# Reading an antibody interface with a PhoU domain-containing protein

The target was a PhoU domain-containing protein from a marine sediment metagenome, and the binder was an antibody Fv.

Target sequence: MAGNTRGKLKEHLEGIHRNFDWVLDHVSKSLTLIDDKKPDLSEALLSLGQAVEELDKLTKEIYLKI

Starting heavy and light chains: VH: QVQLVQSGAEVKKPGSSVKVSCKASGYGFGVYVTSWVRQAPGQGLEWIGGILEKLGIVNYNAKFQGRVTITVDKSTTTAYMELSSLRSEDTAVYFCARDLNLFTPSDLDVWGQGTTVTVSS VL: DIQMTQSPSSLSASVGDRVTITCKASQSIDIDLAWYQQKPGKAPKFLISAIAFLASGVPDRFSGSGSGTDFTLTISSLQPEDFATYFCQQYDSLPLTFGQGTKLEIK

Co-folded model of the target and the binder:
Amino acid sequence: MAGNTRGKLKEHLEGIHRNFDWVLDHVSKSLTLIDDKKPDLSEALLSLGQAVEELDKLTKEIYLKI
Amino acid sequence: QVQLVQSGAEVKKPGSSVKVSCKASGYGFGVYVTSWVRQAPGQGLEWIGGILEKLGIVNYNAKFQGRVTITVDKSTTTAYMELSSLRSEDTAVYFCARDLNLFTPSDLDVWGQGTTVTVSS
Amino acid sequence: DIQMTQSPSSLSASVGDRVTITCKASQSIDIDLAWYQQKPGKAPKFLISAIAFLASGVPDRFSGSGSGTDFTLTISSLQPEDFATYFCQQYDSLPLTFGQGTKLEIK
């Protein structure tokens, strides 16, 4: 793979990761606002957070293959 | 934007307890996942434990289990670490740090400034 | 507990040098390796997650590599601000454990 292409792919994957961190930050803030008041909504947000963490690990696995 | 601000230095006698606080400074900090790490003078880093508040889980390094209690006050966005039965070898700088994961302690992206605890007679 | 062993314990280098620090885990830790930089009197600063994934704002002269049990932090061209102590950390299993540190000093 050409060196410029590899460098650009790495930059985009770093961006994807930063976006997932941002999503997790918003999930955390939303969970703080709900506190224990809406357990069904809290469960849904935790499930969303877990899925994002799995996608972020995949992002890092892809990054390591470039 | 997010900062972790810790309580001030402490001088303690052997056998006493210390409680260190870690308050999120800035907008929107959650205290759901917080770790505590210490560093003795001239030495490396040692993980004490961490709390996953929303899951109701506190994980302790077995080395400290029975002497350490980690808690969170959601109303003040403050985490606490209390270490009892202090010994001279507990002299260290104690750090709180934010964990990136929601479900397990992992890598630590934001750190408090540290709290020096000195245990001497 | 997973033991993390760094080498060397200390290293003297000049500005512009290429520096390599190694970290060995006592068992496989998958990709779950982080690196931190610490200056005297300060908290550690997060540099790298997942072996090679640079944290936001970390200069690209820092790079990580390795797999399984053997990992490397490389600084391609040392700058004056890079003189510090460096720690690796595994997060594959609890307790979280750190290498003993590598002190990088100006020659």
């Amino acid at each position: 793979m050409a060196g410029n292409t590899r460098g650009k792919l790495k930059e985009h994957l770093e961006g994807i990761h930063r976006n997932f961190d941002w999503v997790l930050d918003h999930v955390s803030k939303s969970l703080t606002l709900i506190d224990d008041k809406k357990p069904d909504l809290s469960e849904a947000l935790l499930s969303l957070g877990q899925a994002v963490e799995e996608l972020d690990k995949l992002t890092k696995e892809i990054y390591l293959k470039i | 934007q997010v900062q972790l601000v810790q309580s001030g230095a402490e001088v303690k006698k052997p056998g006493s307890s210390v409680k260190v606080s870690c308050k999120a400074s800035g907008y929107g900090f959650g205290v759901y996942v917080t770790s505590w790490v210490r560093q003795a003078p001239g030495q490396g880093l040692e993980w004490i434990g961490g709390i996953l508040e929303k899951l109701g889980i506190v994980n302790y390094n077995a080395k400290f289990q029975g002497r350490v209690t980690i808690t969170v006050d959601k109303s003040t966005t403050t985490a606490y670490m209390e270490l009892s039965s202090l010994r001279s070898e507990d002299t260290a700088v104690y750090f709180c740090a934010r964990d990136l994961n929601l479900f397990t302690p992992s890598d630590l992206d934001v750190w408090g400034q540290g709290t020096t605890v000195t245990v001497s007679s | 507990d997973i033991q993390m062993t760094q080498s060397p314990s200390s290293l003297s280098a000049s500005v512009g040098d290429r520096v390599t620090i190694t970290c060995k885990a006592s068992q496989s830790i998958d990709i779950d390796l982080a690196w931190y930089q610490q200056k005297p009197g300060k908290a550690p600063k997060f540099l790298i997650s997942a072996i090679a994934f640079l944290a936001s704002g970390v200069p690209d002269r820092f790079s990580g590599s390795g797999s399984g049990t053997d990992f490397t932090l490389t600084i391609s061209s040392l700058q004056p601000e890079d003189f510090a102590t460096y720690f690796c950390q595994q997060y594959d299993s609890l307790p979280l454990t750190f290498g003993q540190g590598t002190k990088l000093e100006i020659k």

The site was a largely helical surface with both hydrophobic and charged side chains. In the starting model, heavy N101, L102 and F103 of CDR-H3 lay against target L46, G49, Q50 and E53, while heavy K54 and K74 reached the acidic patch at target D35 and D36. Light D30 and D32 formed salt bridges with target K57. Nearby, light I31, A50, I51 and F53 covered a surface that included target H17, K60, Y63 and L64.

Antibody residues are labelled heavy or light and numbered sequentially along each chain. All structures and binding effects described here were computed rather than measured.

## 1. Heavy G28A

Think of heavy G28A as a predicted upgrade to binding over the starting design. Neither glycine nor alanine at this CDR-H1 position touched the target consistently, but the pose shifted. Heavy L52 settled against target L46, and heavy L102 and F103 reached target L24. Heavy K54 lost its salt bridge to target D36, and light I51 left target L64.

Alanine restricts the backbone more than glycine does, so the benefit may have come through loop shape. This mutant became the running best.

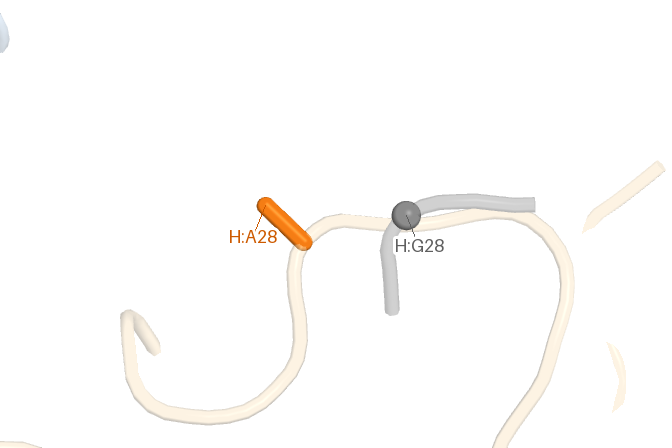
Heavy G28A, with the old binder laid onto the new pose and no target residue near enough to draw; close-ups show old side chains in gray, new ones in orange and target residues in blue. Each close-up shows one of several predicted models, with close polar atoms joined by dashes; only those that persist from model to model count as bonds in the text.

## 2. Light F53V

Light F53V greatly weakened predicted binding. In the running best, this CDR-L2 phenylalanine rested against target K60, Y63 and L64. With valine, the complex could not be modelled reliably.

An aromatic ring offers a broad face to tyrosine, leucine and the hydrocarbon stem of lysine, and valine was probably too short to cover them. The substitution was dropped.

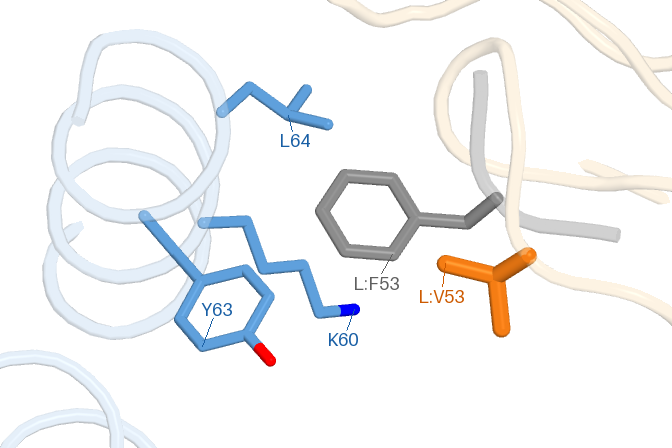
Light F53V, shown with target K60, Y63 and L64.

## 3. Heavy L102V

If heavy L102V was made, the antibody was expected to bind far worse. Leucine at this CDR-H3 position had touched target L24 while its backbone hydrogen-bonded to target E53. The mutant gave no dependable binding arrangement.

Valine has the same backbone groups, but it is shorter and branches closer to the main chain. It may have lacked the reach or disturbed the loop. Leucine stayed.

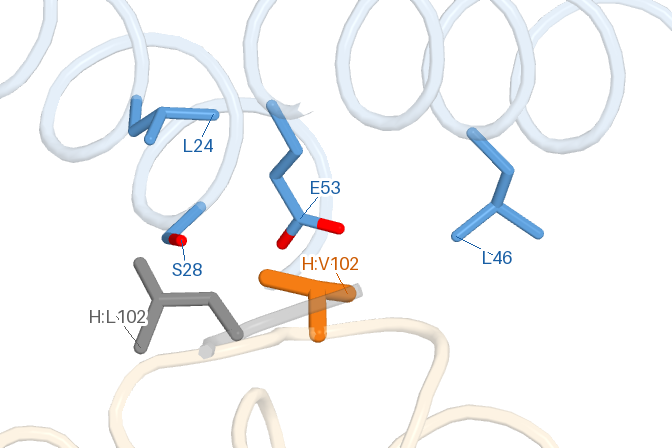
Heavy L102V, shown with target L24, S28, L46 and E53.

## 4. Heavy N101Y

With heavy N101Y in place, the antibody underperformed the running best in predicted binding. Tyrosine preserved this CDR-H3 position's contact with target E53 and added a hydrogen bond to target K60. Other contacts appeared too, including heavy V31 with target L31.

However, heavy L52 and L55 left target L46, and heavy L102 left target L24. Accommodating the ring may have cost more in hydrophobic packing than the new contacts returned. Asparagine was retained.

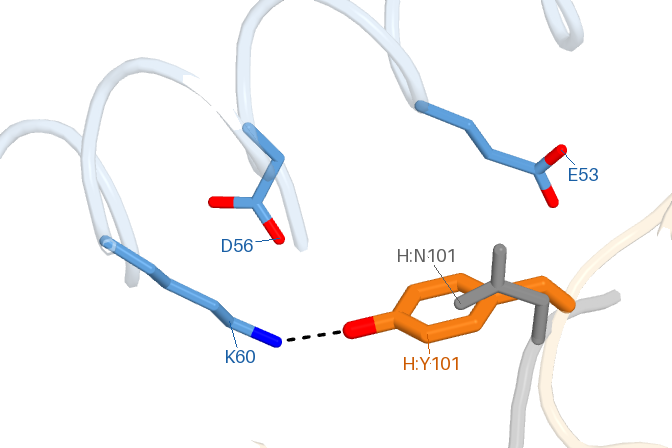
Heavy N101Y, shown with target E53, D56 and K60.

## 5. Light F53L

Think of light F53L as a large downgrade to modelled binding. Leucine still met target K60 and picked up H17, but no longer reached target Y63 or L64. Light A50 and I51 gained contacts with target K60 and L64, respectively, while light D30 and D32 stopped packing against target K57.

Hydrophobicity alone was apparently insufficient here, which suggested that the flat ring mattered. The running best was unchanged.

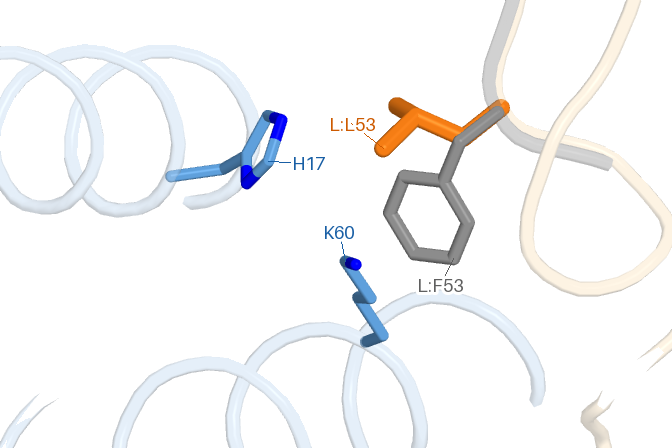
Light F53L near target H17 and K60, with the old binder laid onto the new pose.

## 6. Heavy L52K

Heavy L52K weakened computed binding. The CDR-H2 leucine had leaned on target L46, whereas lysine found no lasting partner. Heavy F103 also lost contact with target L24, V27 and S28.

There were gains elsewhere, including a restored salt bridge between heavy K54 and target D36. Even so, a charged side chain was probably a poor replacement beside a target leucine, and the mutant was set aside.

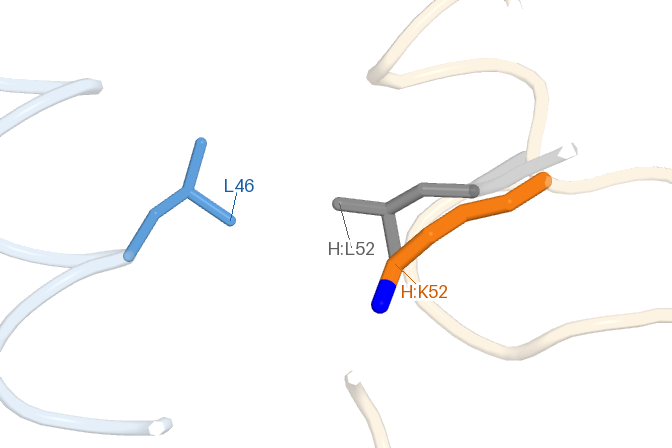
Heavy L52K, shown with target L46.

## 7. Light F53Q

If light F53Q was made, the antibody was predicted to bind much worse. No convincing pose emerged, so the new contacts could not be read.

Glutamine has reasonable length, but it is flexible and ends in a polar amide. It probably could not replace the ring's nonpolar surface against target K60, Y63 and L64. Phenylalanine stayed.

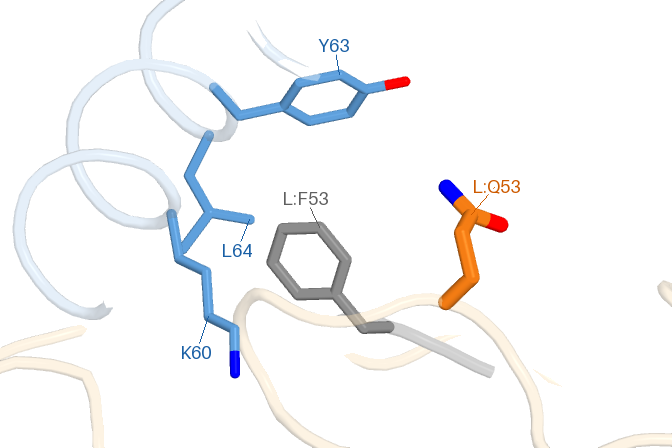
Light F53Q laid onto the earlier design's pose, with target K60, Y63 and L64.

## 8. Light F53W

With light F53W in place, predicted binding fell below that of the running best. Tryptophan kept target K60 and Y63, added target E14 and H17, and lost target L64. The pose shifted, so that heavy Y32 gained a hydrogen bond to target S28 while heavy L52 and L55 left target L46.

The penalty was smaller than for valine, leucine or glutamine. This fitted a preference for an aromatic ring, with tryptophan perhaps too bulky to preserve the pose. It was not carried forward.

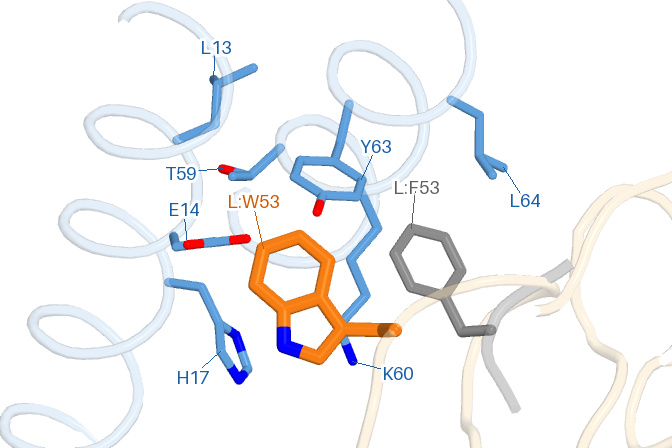
Light F53W among target residues including E14, H17, K60, Y63 and L64.

## 9. Heavy L102M

Think of heavy L102M as a roughly neutral substitution for predicted binding. Like leucine, methionine touched target L24 and held the backbone hydrogen bond to target E53. Heavy L52 lost target L46 and heavy F103 lost target S28, with little apparent cost.

Set beside the valine mutant, this suggested that the position needed a longer hydrophobic side chain without a branch next to the backbone. The running best kept leucine.

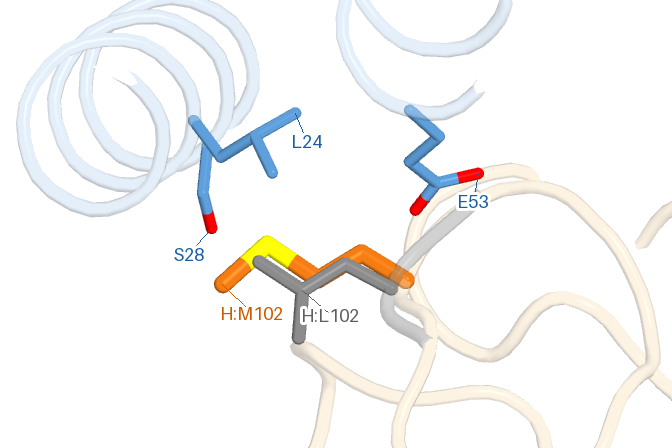
Heavy L102M, shown with target L24, S28 and E53.

## 10. Light F53S

Light F53S sharply weakened predicted binding, and the antibody could not be placed on the target with confidence. Small, polar serine offered neither the reach nor the nonpolar area of phenylalanine, and presumably left target K60, Y63 and L64 poorly covered. The substitution was discarded.

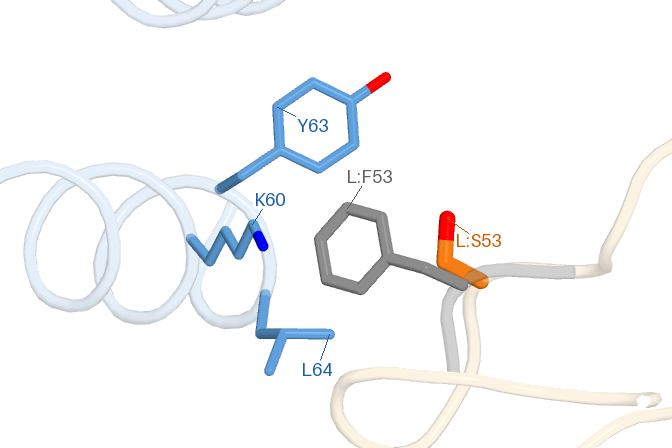
Light F53S laid onto the earlier design's pose, with target K60, Y63 and L64.

## 11. Heavy L55F

If heavy L55F was made, the antibody was expected to bind worse. Both residues at this CDR-H2 position contacted target L46, but the surroundings changed. Heavy L52 lost target L46, heavy K54 lost target L31, and heavy N101 lost target E53. In exchange, heavy V31 and Y32 met target L31 and S28, respectively.

The larger ring may have displaced its neighbours without finding a new partner of its own. Leucine was kept.

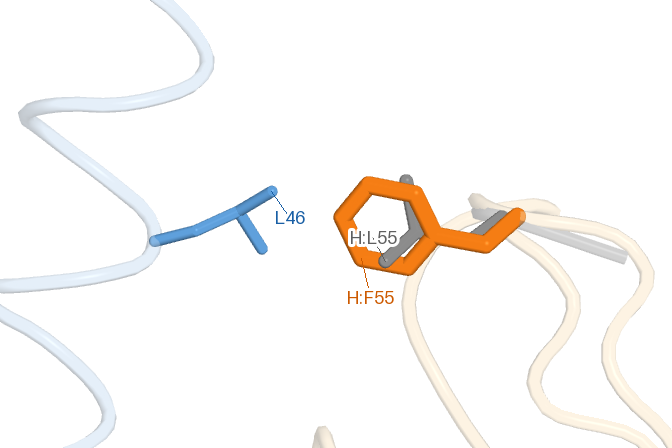
Heavy L55F beside target L46, with the old binder laid onto the new pose.

## 12. Light D32Q

With light D32Q in place, the antibody trailed the running best in computed binding. The CDR-L1 aspartate had both touched target K57 and formed a salt bridge with it. Neutral glutamine kept the touch but lost the charge pairing, and light I31 also slipped off target K57.

A polar group was apparently no substitute for a negative charge opposite this lysine. Aspartate remained.

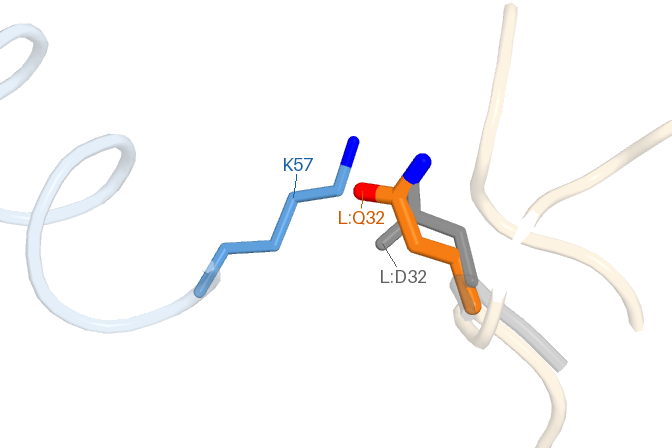
Light D32Q, shown with target K57.

## 13. Heavy F103A

Think of heavy F103A as an upgrade to predicted binding. This CDR-H3 phenylalanine had contacted target L24, V27, S28, L31, L46, G49, Q50 and E53, with backbone hydrogen bonds to Q50 and E53. Alanine touched only target L46.

Elsewhere, heavy Y32 gained a hydrogen bond to target S28, heavy K74 formed a salt bridge with target D36, and heavy L102 traded target L24 for G49. Heavy L52 and K54 lost some packing.

The ring may have prevented a better overall fit, although the contacts alone did not establish this. A side chain with many neighbours is not necessarily helping. This mutant, which also carried heavy G28A, became the running best.

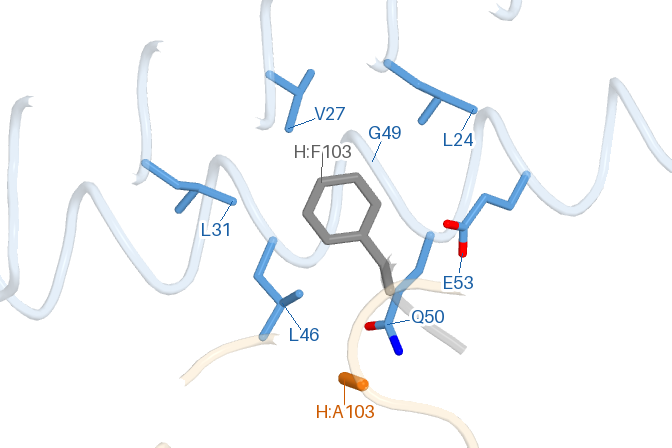
Heavy F103A, shown with target L24, V27, L31, L46, G49, Q50 and E53.

## 14. Light I31F

Light I31F greatly weakened modelled binding. Isoleucine in CDR-L1 had fitted against target K57, K60, E61 and L64, and phenylalanine kept all but K60. The flanking light D30 and D32 lost their salt bridges to target K57.

Light D30 also moved away from the like charge of target E61, but that relief was apparently too small. The ring probably disrupted the geometry needed for charge pairing, and isoleucine stayed.

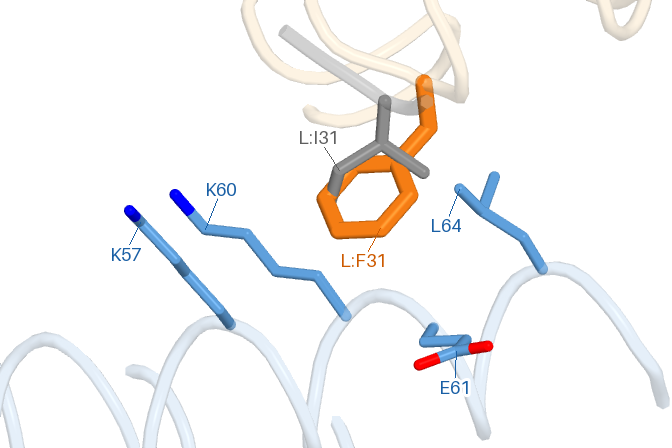
Light I31F, shown with target K57, K60, E61 and L64.

## 15. Light S49M

If light S49M was made, the antibody was predicted to bind worse. This framework serine had only grazed target K60, whereas methionine lay against target H17 and K60. Heavy A28 gained contact with target S28, but heavy Y32 lost its hydrogen bond there, and light F53 lost target L64.

Methionine may have crowded a patch that light F53 already served. It was not retained.

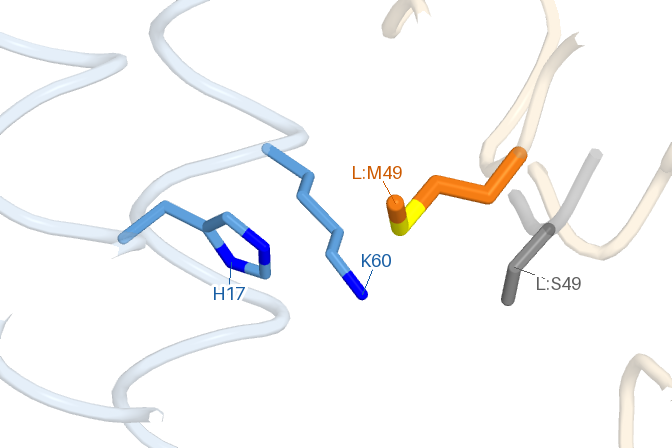
Light S49M, shown with target H17 and K60.

## 16. Heavy G30S

With heavy G30S in place, the antibody outperformed the running best in predicted binding. Neither residue at this CDR-H1 position made a persistent target contact, so contacts did not explain the gain. Replacing glycine may have narrowed the loop's range of shapes. The substitution was carried forward.

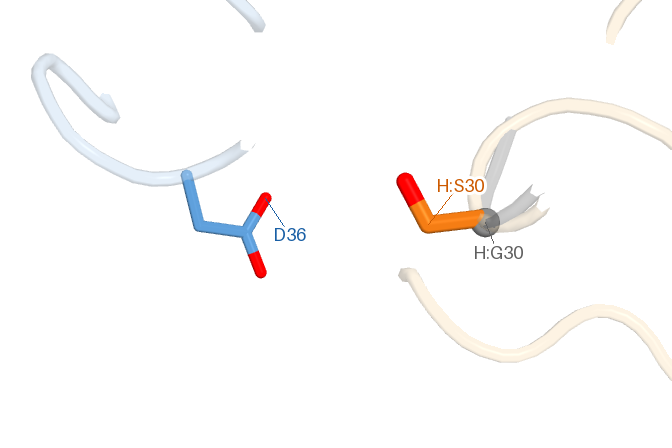
Heavy G30S, shown with target D36.

## The resulting design and the target's preferences

The best design overall combined heavy G28A, G30S and F103A, and its predicted binding ranked far above that of the start.

Final heavy and light chains: VH: QVQLVQSGAEVKKPGSSVKVSCKASGYAFSVYVTSWVRQAPGQGLEWIGGILEKLGIVNYNAKFQGRVTITVDKSTTTAYMELSSLRSEDTAVYFCARDLNLATPSDLDVWGQGTTVTVSS VL: DIQMTQSPSSLSASVGDRVTITCKASQSIDIDLAWYQQKPGKAPKFLISAIAFLASGVPDRFSGSGSGTDFTLTISSLQPEDFATYFCQQYDSLPLTFGQGTKLEIK

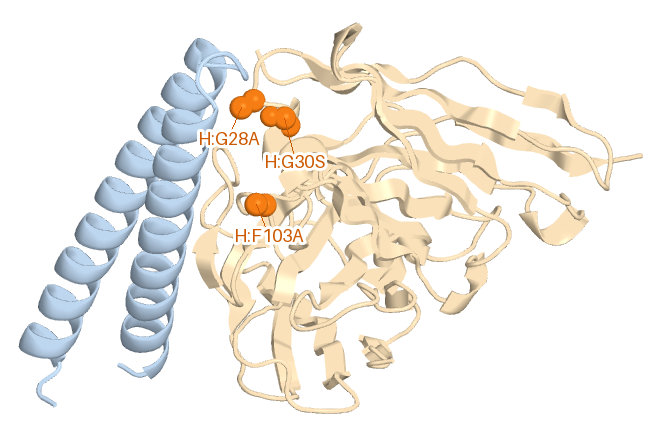
The whole final complex, with the target in pale blue, the binder in pale orange and side chains that differ from the start as orange spheres.

On the light chain, the predictions favored phenylalanine at position 53, which met target H17, K60, Y63 and L64 in the confidently modelled final complex. They also favored isoleucine at light 31 and a negative charge at light 32, which joined light D30 in pairing with target K57.

On the heavy chain, they favored a long hydrophobic residue at 102, where methionine had matched leucine, between asparagine at 101 and a small alanine at 103. This stretch covered target L46, G49 and E53, with backbone hydrogen bonds from heavy L102 to target Q50 and E53. Heavy Y32, K54 and K74 added polar links to target S28, S42 and D36, respectively. Alanine at heavy 28 and serine at heavy 30 were preferred to glycine, possibly for loop shape.

The predictions argued against non-aromatic replacements at light 53, valine at heavy 102, lysine at heavy 52 and removing the charge at light 32. They also disfavored the bulkier residues tried at heavy 55 and 101 and light 31, 49 and 53, each of which cost contacts elsewhere in the interface.